# Binding a metal-sensitive transcriptional regulator

The target is a metal-sensitive transcriptional regulator from Micrococcaceae, possibly a single domain of it. Its binding site is largely helical and mixes charged, polar and hydrophobic side chains.

Target sequence: MRTADEATRKRILNRLKRARGQLDAVINAVETDGSCREVVTQLSAVSTALDRAGFAIVSTAMQYCIADPEKASKEEDGLSVEELEKLFLSLS

Starting minibinder, 86 residues: SDLEDEAQNAANIVSKLIGKLATEENKKIIEELEKLVKEVEEAESISEVIKILEKILEKIDELKGVDKSQAKNFINAVIAYLKMLQ

This is the structural model for those sequences.
């Protein structure tokens, strides 16, 4: 994530680490014969946490690409604003 | 709070898009858009943020002599994301 400052990168990492911890809880619930309601509820929270992390990643890249399209394309291995639009819409 | 973070992020995105669209011809419309961005920062709910973003889309259509399609696509994506959070 070369387009992210340190604070933004840390926020993204923390969201991913939170999702990982929540997924561990889902695995444990399945292993200990947790109810379907419990497992699905916890899994839904993981899905939401991942969506928030994904949005932060793509929105950060998008803001950088808007500010300097030529530099962003070079630094992000040819990633264009059009590709970011597709990624952004795919998260929804 | 999660609301304050999401509202500030949406405001930051729109502020950059508006800056890219700014021209002297559109100065008054840009000023109105900047006022709406401040309203996003001060919104008290995700629903309110969405409504203000929809007003921003309508005001962007009034811009002349600029390609606004990319900005509208990004704003629509932000709206879709915020609707998912509800």
């Amino acid at each position: 994530m070369r387009t992210a400052d340190e604070a933004t990168r840390k926020r993204i990492l923390n969201r991913l680490k939170r999702a990982r911890g929540q997924l561990d809880a889902v695995i444990n619930a399945v292993e200990t014969d947790g109810s379907c309601r419990e497992v699905v509820t916890q899994l839904s929270a993981v899905s939401t946490a991942l969506d928030r992390a994904g949005f932060a990643i793509v929105s950060t890249a998008m803001q950088y690409c808007i500010a300097d399209p030529e530099k962003a394309s070079k630094e992000e291995d040819g990633l264009s604003v059009e590709e970011l639009e597709k990624l952004f819409l795919s998260l929804s | 709070s999660d609301l304050e973070d999401e509202a500030q992020n949406a405001a930051n995105i729109v502020s950059k898009l508006i800056g890219k669209l700014a021209t002297e011809e559109n100065k008054k419309i840009i000023e109105e858009l900047e006022k709406l961005v401040k309203e996003v920062e001060e919104a008290e709910s995700i629903s309110e943020v969405i409504k203000i973003l929809e007003k921003i889309l309508e005001k962007i259509d009034e811009l002349k002599g600029v390609d606004k399609s990319q900005a509208k696509n990004f704003i629509n994506a932000v709206i879709a994301y915020l609707k998912m959070l509800q």

The binder meets the target with helices 1 and 4. All structures and outcomes here are computed, and none has been tested by experiment. Each variant carries one or more swaps in the binder and is compared with the template, the best design so far. Swaps carry forward only when a variant becomes the template.

## Side chains around the hydrophobic patch

After swapping A to I at position 77, how well does this binder bind?

Prediction: Probably far better than before, and this variant becomes the template. In helix 4, alanine reaches only target F88, whereas isoleucine also meets M62 and E85. The larger side chain likely fills spare room, outweighing binder N73's lost hydrogen bond to target E85.

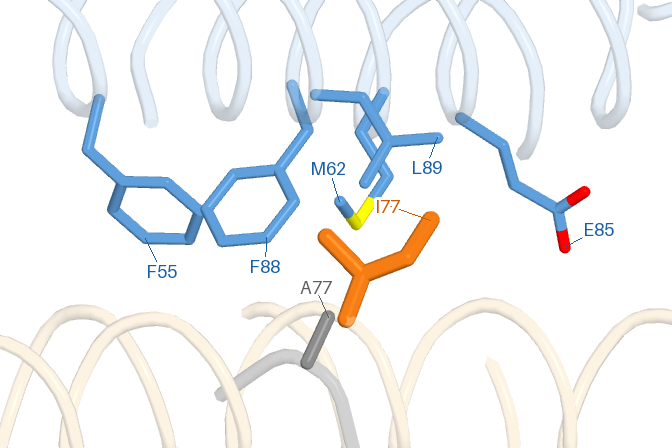
A to I at position 77, with the old side chain gray, the new one orange, and target F55, M62, E85, F88 and L89 blue. Only one of the repeated predictions is pictured each time, with dashes for its possible hydrogen bonds; the description keeps to bonds found in a majority of the models.

True or false: the variant with L to V at position 17 binds less tightly than the template does?

Prediction: True, it binds less tightly. Both side chains touch target I66 from helix 1, but binder N9 loses its hydrogen bond to target Q63. The shorter, branched valine may alter how the helix sits.

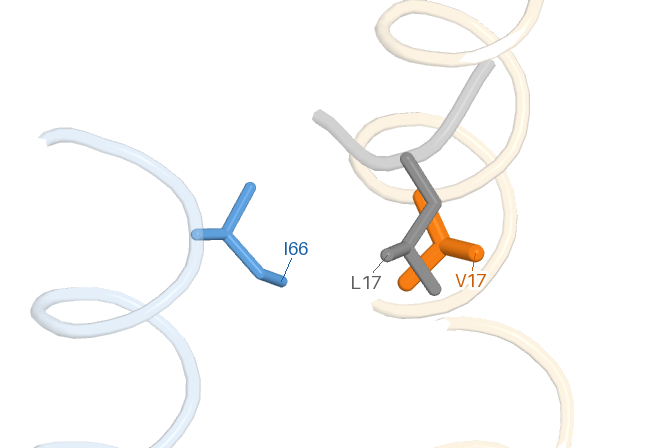
L to V at position 17, beside target I66.

For binding, is F to M at position 74 an improvement or a regression?

Prediction: A regression. The helix 4 phenylalanine lies against target M62, C65, I66, V81 and L84, while methionine retains only M62 and I66. A flexible, unbranched chain may fit this patch less snugly.

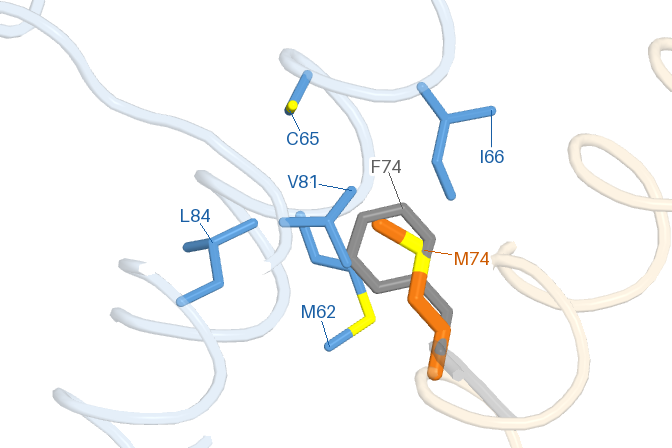
F to M at position 74, among target M62, C65, I66, V81 and L84.

## Along helices 1 and 4

Would D to E at position 5 strengthen the binder's grip?

Prediction: No, it weakens the grip. Glutamate forms a salt bridge from helix 1 to target R15, which aspartate only grazes. However, binder I77 loses target M62 and binder M84 loses target S92, which may cost more than the bridge supplies.

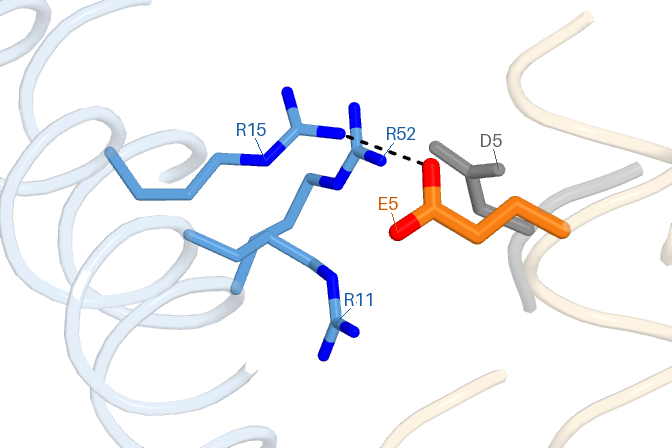
D to E at position 5, near target R11, R15 and R52.

Should I expect Y to A at position 81 to boost binding?

Prediction: No, expect little change, and the template stays. The helix 4 tyrosine touches target R52, F55 and F88, and alanine keeps F55 and F88. Gains and losses elsewhere may cancel: binder E6 picks up target F55, for example, while binder D2 loses its salt bridge to target R52.

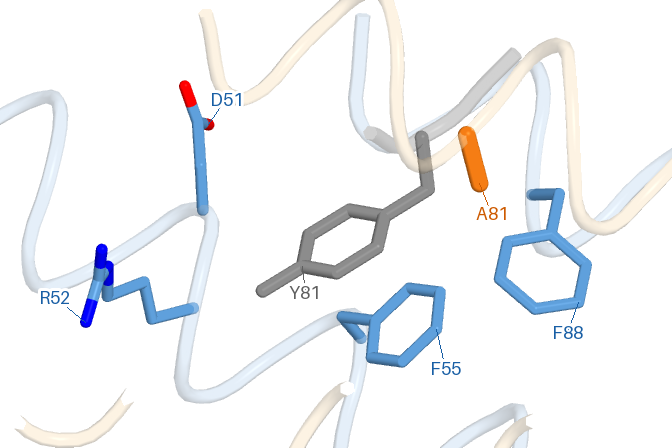
Y to A at position 81, with target D51, R52, F55 and F88.

Does K to M at position 20 improve binding, or is it a liability?

Prediction: It is a severe liability. The helix 1 lysine rests against target I66 and hydrogen-bonds to its backbone. Methionine's side chain cannot donate that bond, a plausible cause, but the variant's placement on the target is too uncertain to describe its contacts.

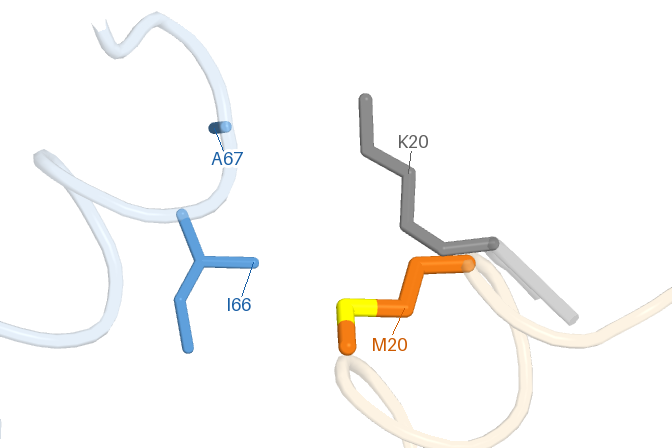
K to M at position 20, beside target I66 and A67.

After swapping E to D at position 6, how well does this binder bind?

Prediction: Probably better than before, making this the template. Glutamate pairs with target R52, whereas the shorter aspartate forms a salt bridge with target R15 and touches F55. Binder D2 also switches from target R52 to R15, suggesting that the acidic start of helix 1 sits more comfortably there.

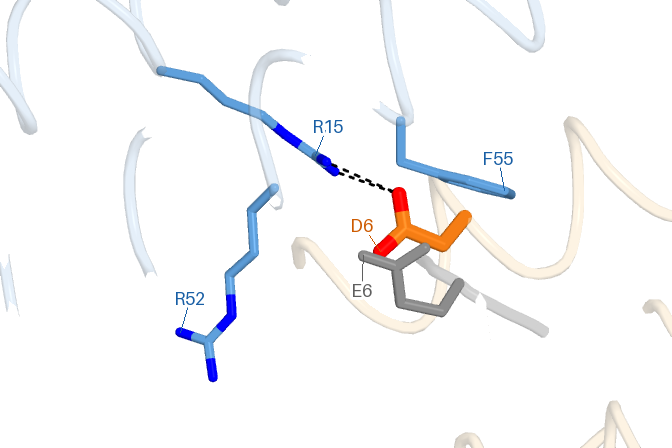
E to D at position 6, with target R15, R52 and F55.

True or false: the variant with D to K at position 2 and D to S at position 6 binds less tightly than the template does?

Prediction: True, it binds far less tightly. Position 2 loses its salt bridges to target R15 and R18, making a backbone hydrogen bond to target R52 instead. Serine keeps target F55 but loses the bridge to R15. Removing negative charge and adding lysine near arginines probably hurts, though the swaps' effects cannot be separated.

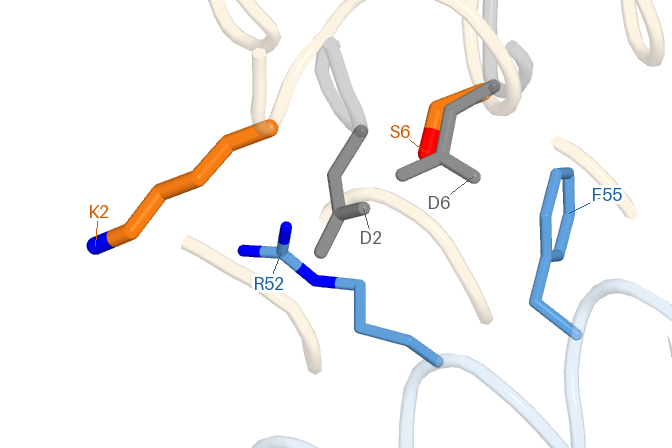
D to K at position 2 and D to S at position 6, with the old binder laid onto the new pose near target R52 and F55.

For binding, is F to L at position 74 an improvement or a regression?

Prediction: Neither; it performs on par, and the template is kept. Leucine holds target M62, I66 and V81 but loses L84, while binder N12 gains a hydrogen bond to target Q63. An aromatic ring appears dispensable here.

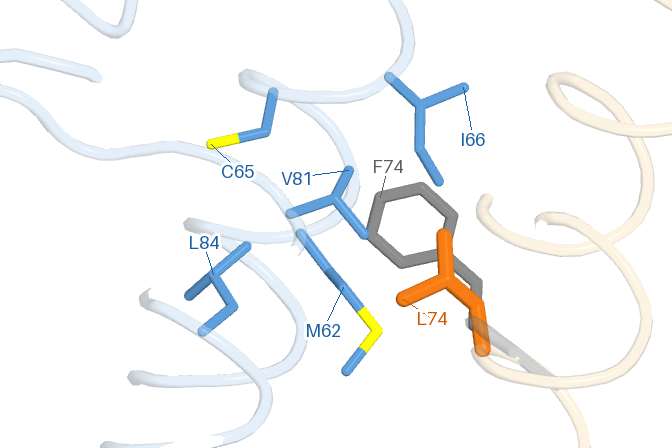
F to L at position 74, among target M62, C65, I66, V81 and L84.

## The polar face of helix 1

Would D to V at position 6 strengthen the binder's grip?

Prediction: No, the grip weakens. Valine still touches target F55 but cannot form a salt bridge with R15, and binder D2 loses its bridge to target R18. Binder D5 now pairs with target R15, apparently without making up the loss.

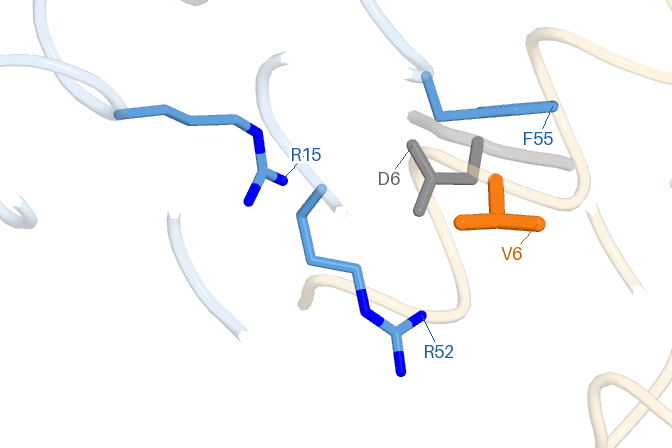
D to V at position 6, with target R15, R52 and F55.

Should I expect N to H at position 12 to boost binding?

Prediction: No, expect a steep decline. Asparagine sits against target Q63, which histidine hardly reaches. Binder N9 and K16 also lose packing contacts, and binder K20 loses its hydrogen bond to the backbone of target I66. The bulkier ring may unsettle much of the helix's fit.

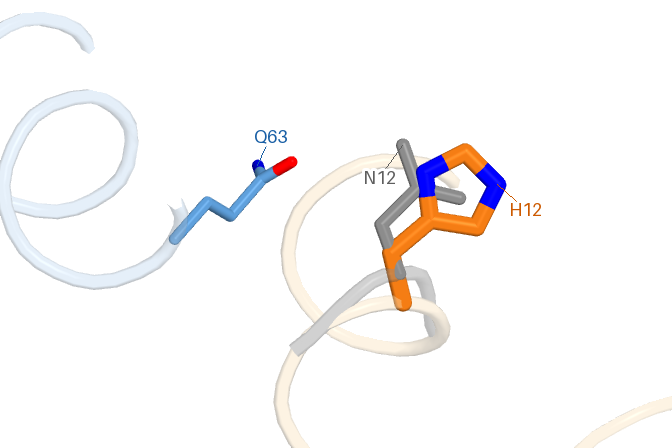
N to H at position 12, beside target Q63.

Does D to W at position 6 improve binding, or is it a liability?

Prediction: It is a major liability. Tryptophan keeps target F55 but gives up the salt bridge to R15. Binder D2 loses its bridge to target R18, and binder N9 its hydrogen bond to target Q63. As with valine, hydrophobic contact seems a poor substitute for well-placed charge, and bulk may add to the cost.

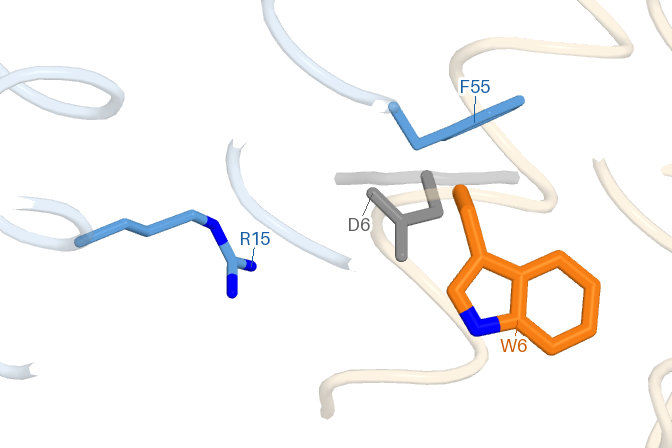
D to W at position 6, with target R15 and F55.

After swapping N to Y at position 9, how well does this binder bind?

Prediction: Probably less well than before. Asparagine hydrogen-bonds to target S59 and Q63. Tyrosine spreads across target F55, A56 and S59 but makes neither bond, suggesting that polar pairing matters more here than surface coverage.

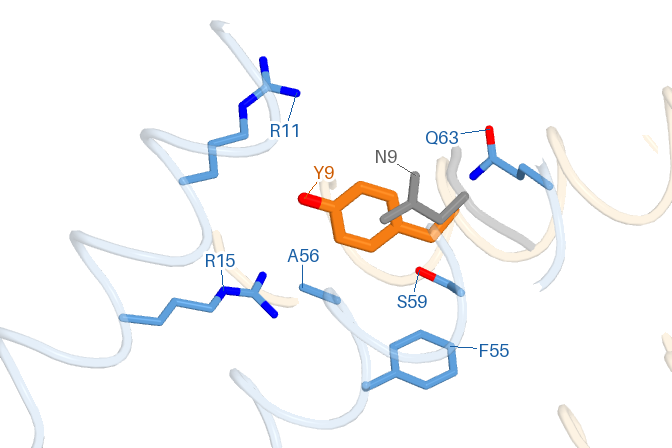
N to Y at position 9, near target F55, A56, S59 and Q63.

## The core and rim of the interface

True or false: the variant with K to L at position 16 and F to V at position 74 binds less tightly than the template does?

Prediction: False; it binds more tightly, and both swaps enter the template. In helix 1, lysine touches only target Q63, while leucine adds the hydrophobic I66 and A67. In helix 4, valine keeps target M62 and trades I66, V81 and L84 for E85. Binder N12 also gains a hydrogen bond to target Q63. Leucine may cover surface that the phenylalanine vacates, but neither swap can be credited alone.

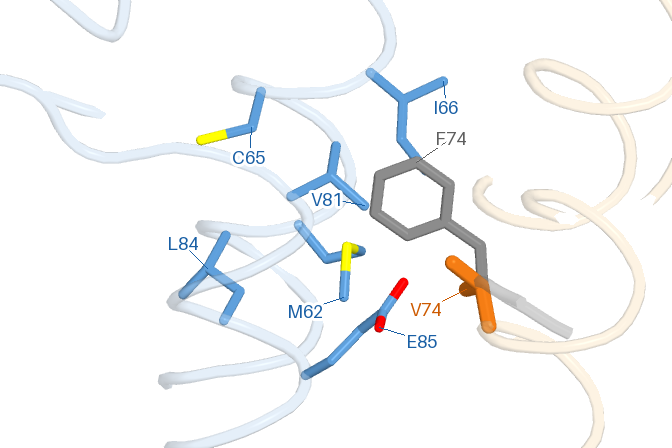
F to V at position 74, with target M62, C65, I66, V81, L84 and E85.

For binding, is I to Y at position 77 together with L to V at position 85 an improvement or a regression?

Prediction: A regression. Tyrosine keeps target F88 but shifts from E85 and L89 to F55, V58 and M62. Valine keeps target R52 and exchanges D51 and F55 for T48. Binder Y81 loses its hydrogen bonds to the target backbone, so one or both swaps may reseat helix 4 unfavorably.

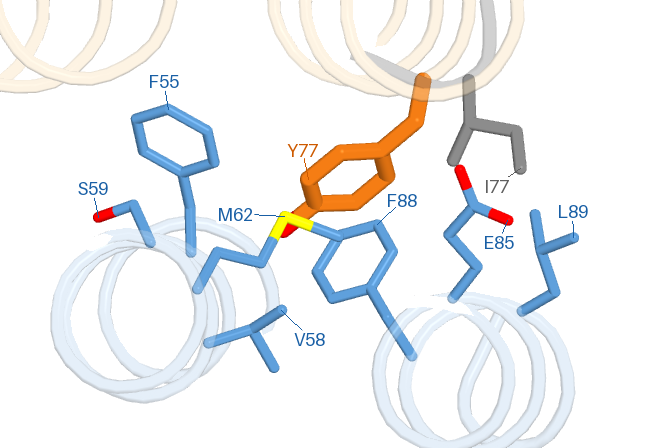
I to Y at position 77, among target F55, V58, M62, E85, F88 and L89.

Would D to W at position 2 strengthen the binder's grip?

Prediction: No, it loosens the grip. Tryptophan keeps the backbone hydrogen bond to target R15 and lies against R15 and R18, but the salt bridges to both disappear. With other contacts unchanged, the missing charge is the likely cause.

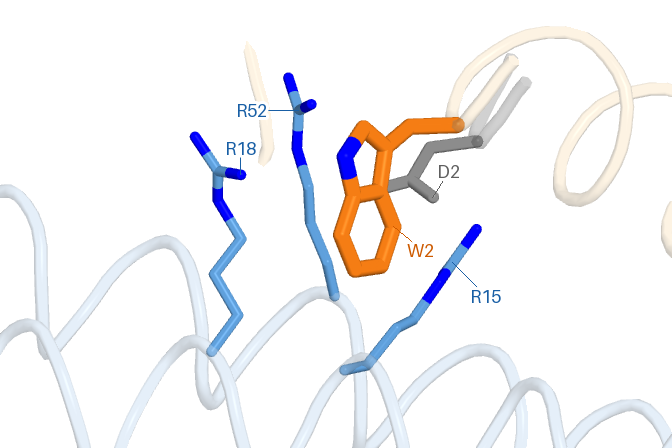
D to W at position 2, near target R15, R18 and R52.

Should I expect L to Y at position 85 to boost binding?

Prediction: No, expect a decline. Both side chains meet target D51, R52 and F55 from the end of helix 4, so local contacts do not explain the result. Binder V74 loses target E85 and binder I77 loses target L89, hinting that the larger ring displaces the helix.

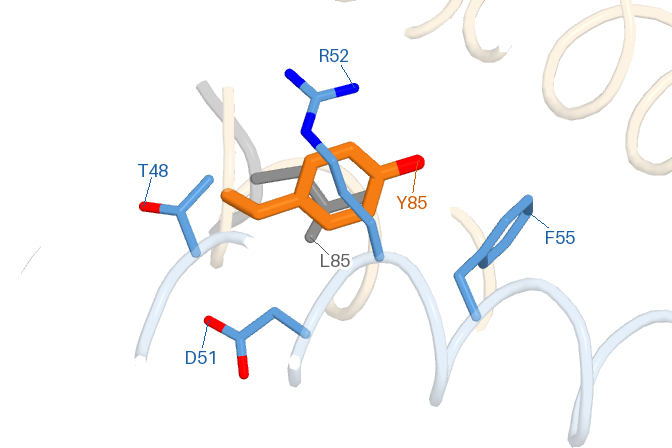
L to Y at position 85, with target T48, D51, R52 and F55.

Does Q to N at position 70 together with N to G at position 73 improve binding, or is it a liability?

Prediction: It is a liability. Glutamine reaches target V81, while the shorter asparagine finds no lasting partner. Position 73 only brushes target E85 either way, but glycine could destabilize helix 4. Binder V74 and Y81 lose contacts too, and either swap may be responsible.

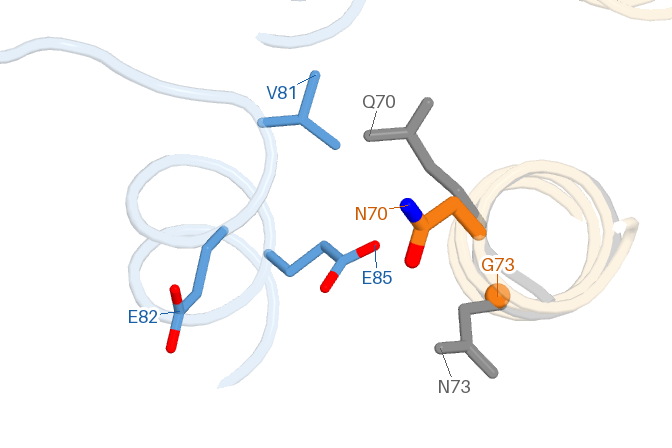
Q to N at position 70 and N to G at position 73, near target V81, E82 and E85.

## The whole interface

The best design overall combines E to D at position 6, K to L at position 16, F to V at position 74 and A to I at position 77. Its interface is modelled with confidence, and it is predicted to bind far better than the starting design.

Its sequence: SDLEDDAQNAANIVSLLIGKLATEENKKIIEELEKLVKEVEEAESISEVIKILEKILEKIDELKGVDKSQAKNVINIVIAYLKMLQ

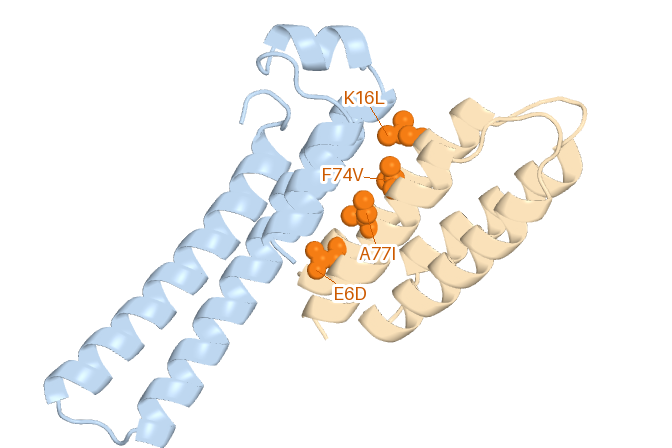
The final complex, with the target pale blue, the binder pale orange and side chains that differ from the start as orange spheres.

On helix 1, the predictions favor a progression from acidic to polar to hydrophobic side chains. Aspartates at binder positions 2 and 6 pair with the target's R15 and R18 region, and asparagines at 9 and 12 hydrogen-bond around target S59 and Q63. Leucines at binder positions 16 and 17 cover target I66, with lysine at 20 bonding to its backbone.

On helix 4, they favor branched hydrophobic side chains: isoleucine at binder position 77 against target F88, and leucine at 85 against target F55. Binder position 74 accepts phenylalanine or leucine, or valine alongside leucine at 16. Binder Y81 makes broad contact in the final model, although alanine does about as well in an earlier template.

The predictions argue against removing the charges at binder positions 2 and 6, lengthening the acids at 5 or 6, placing rings at 9, 12 or 85, and using valine at 17 or methionine at 20 or 74. They also disfavor shortening positions 70 and 73 together. An added contact appears worthwhile only when it outweighs what the rest of the interface gives up.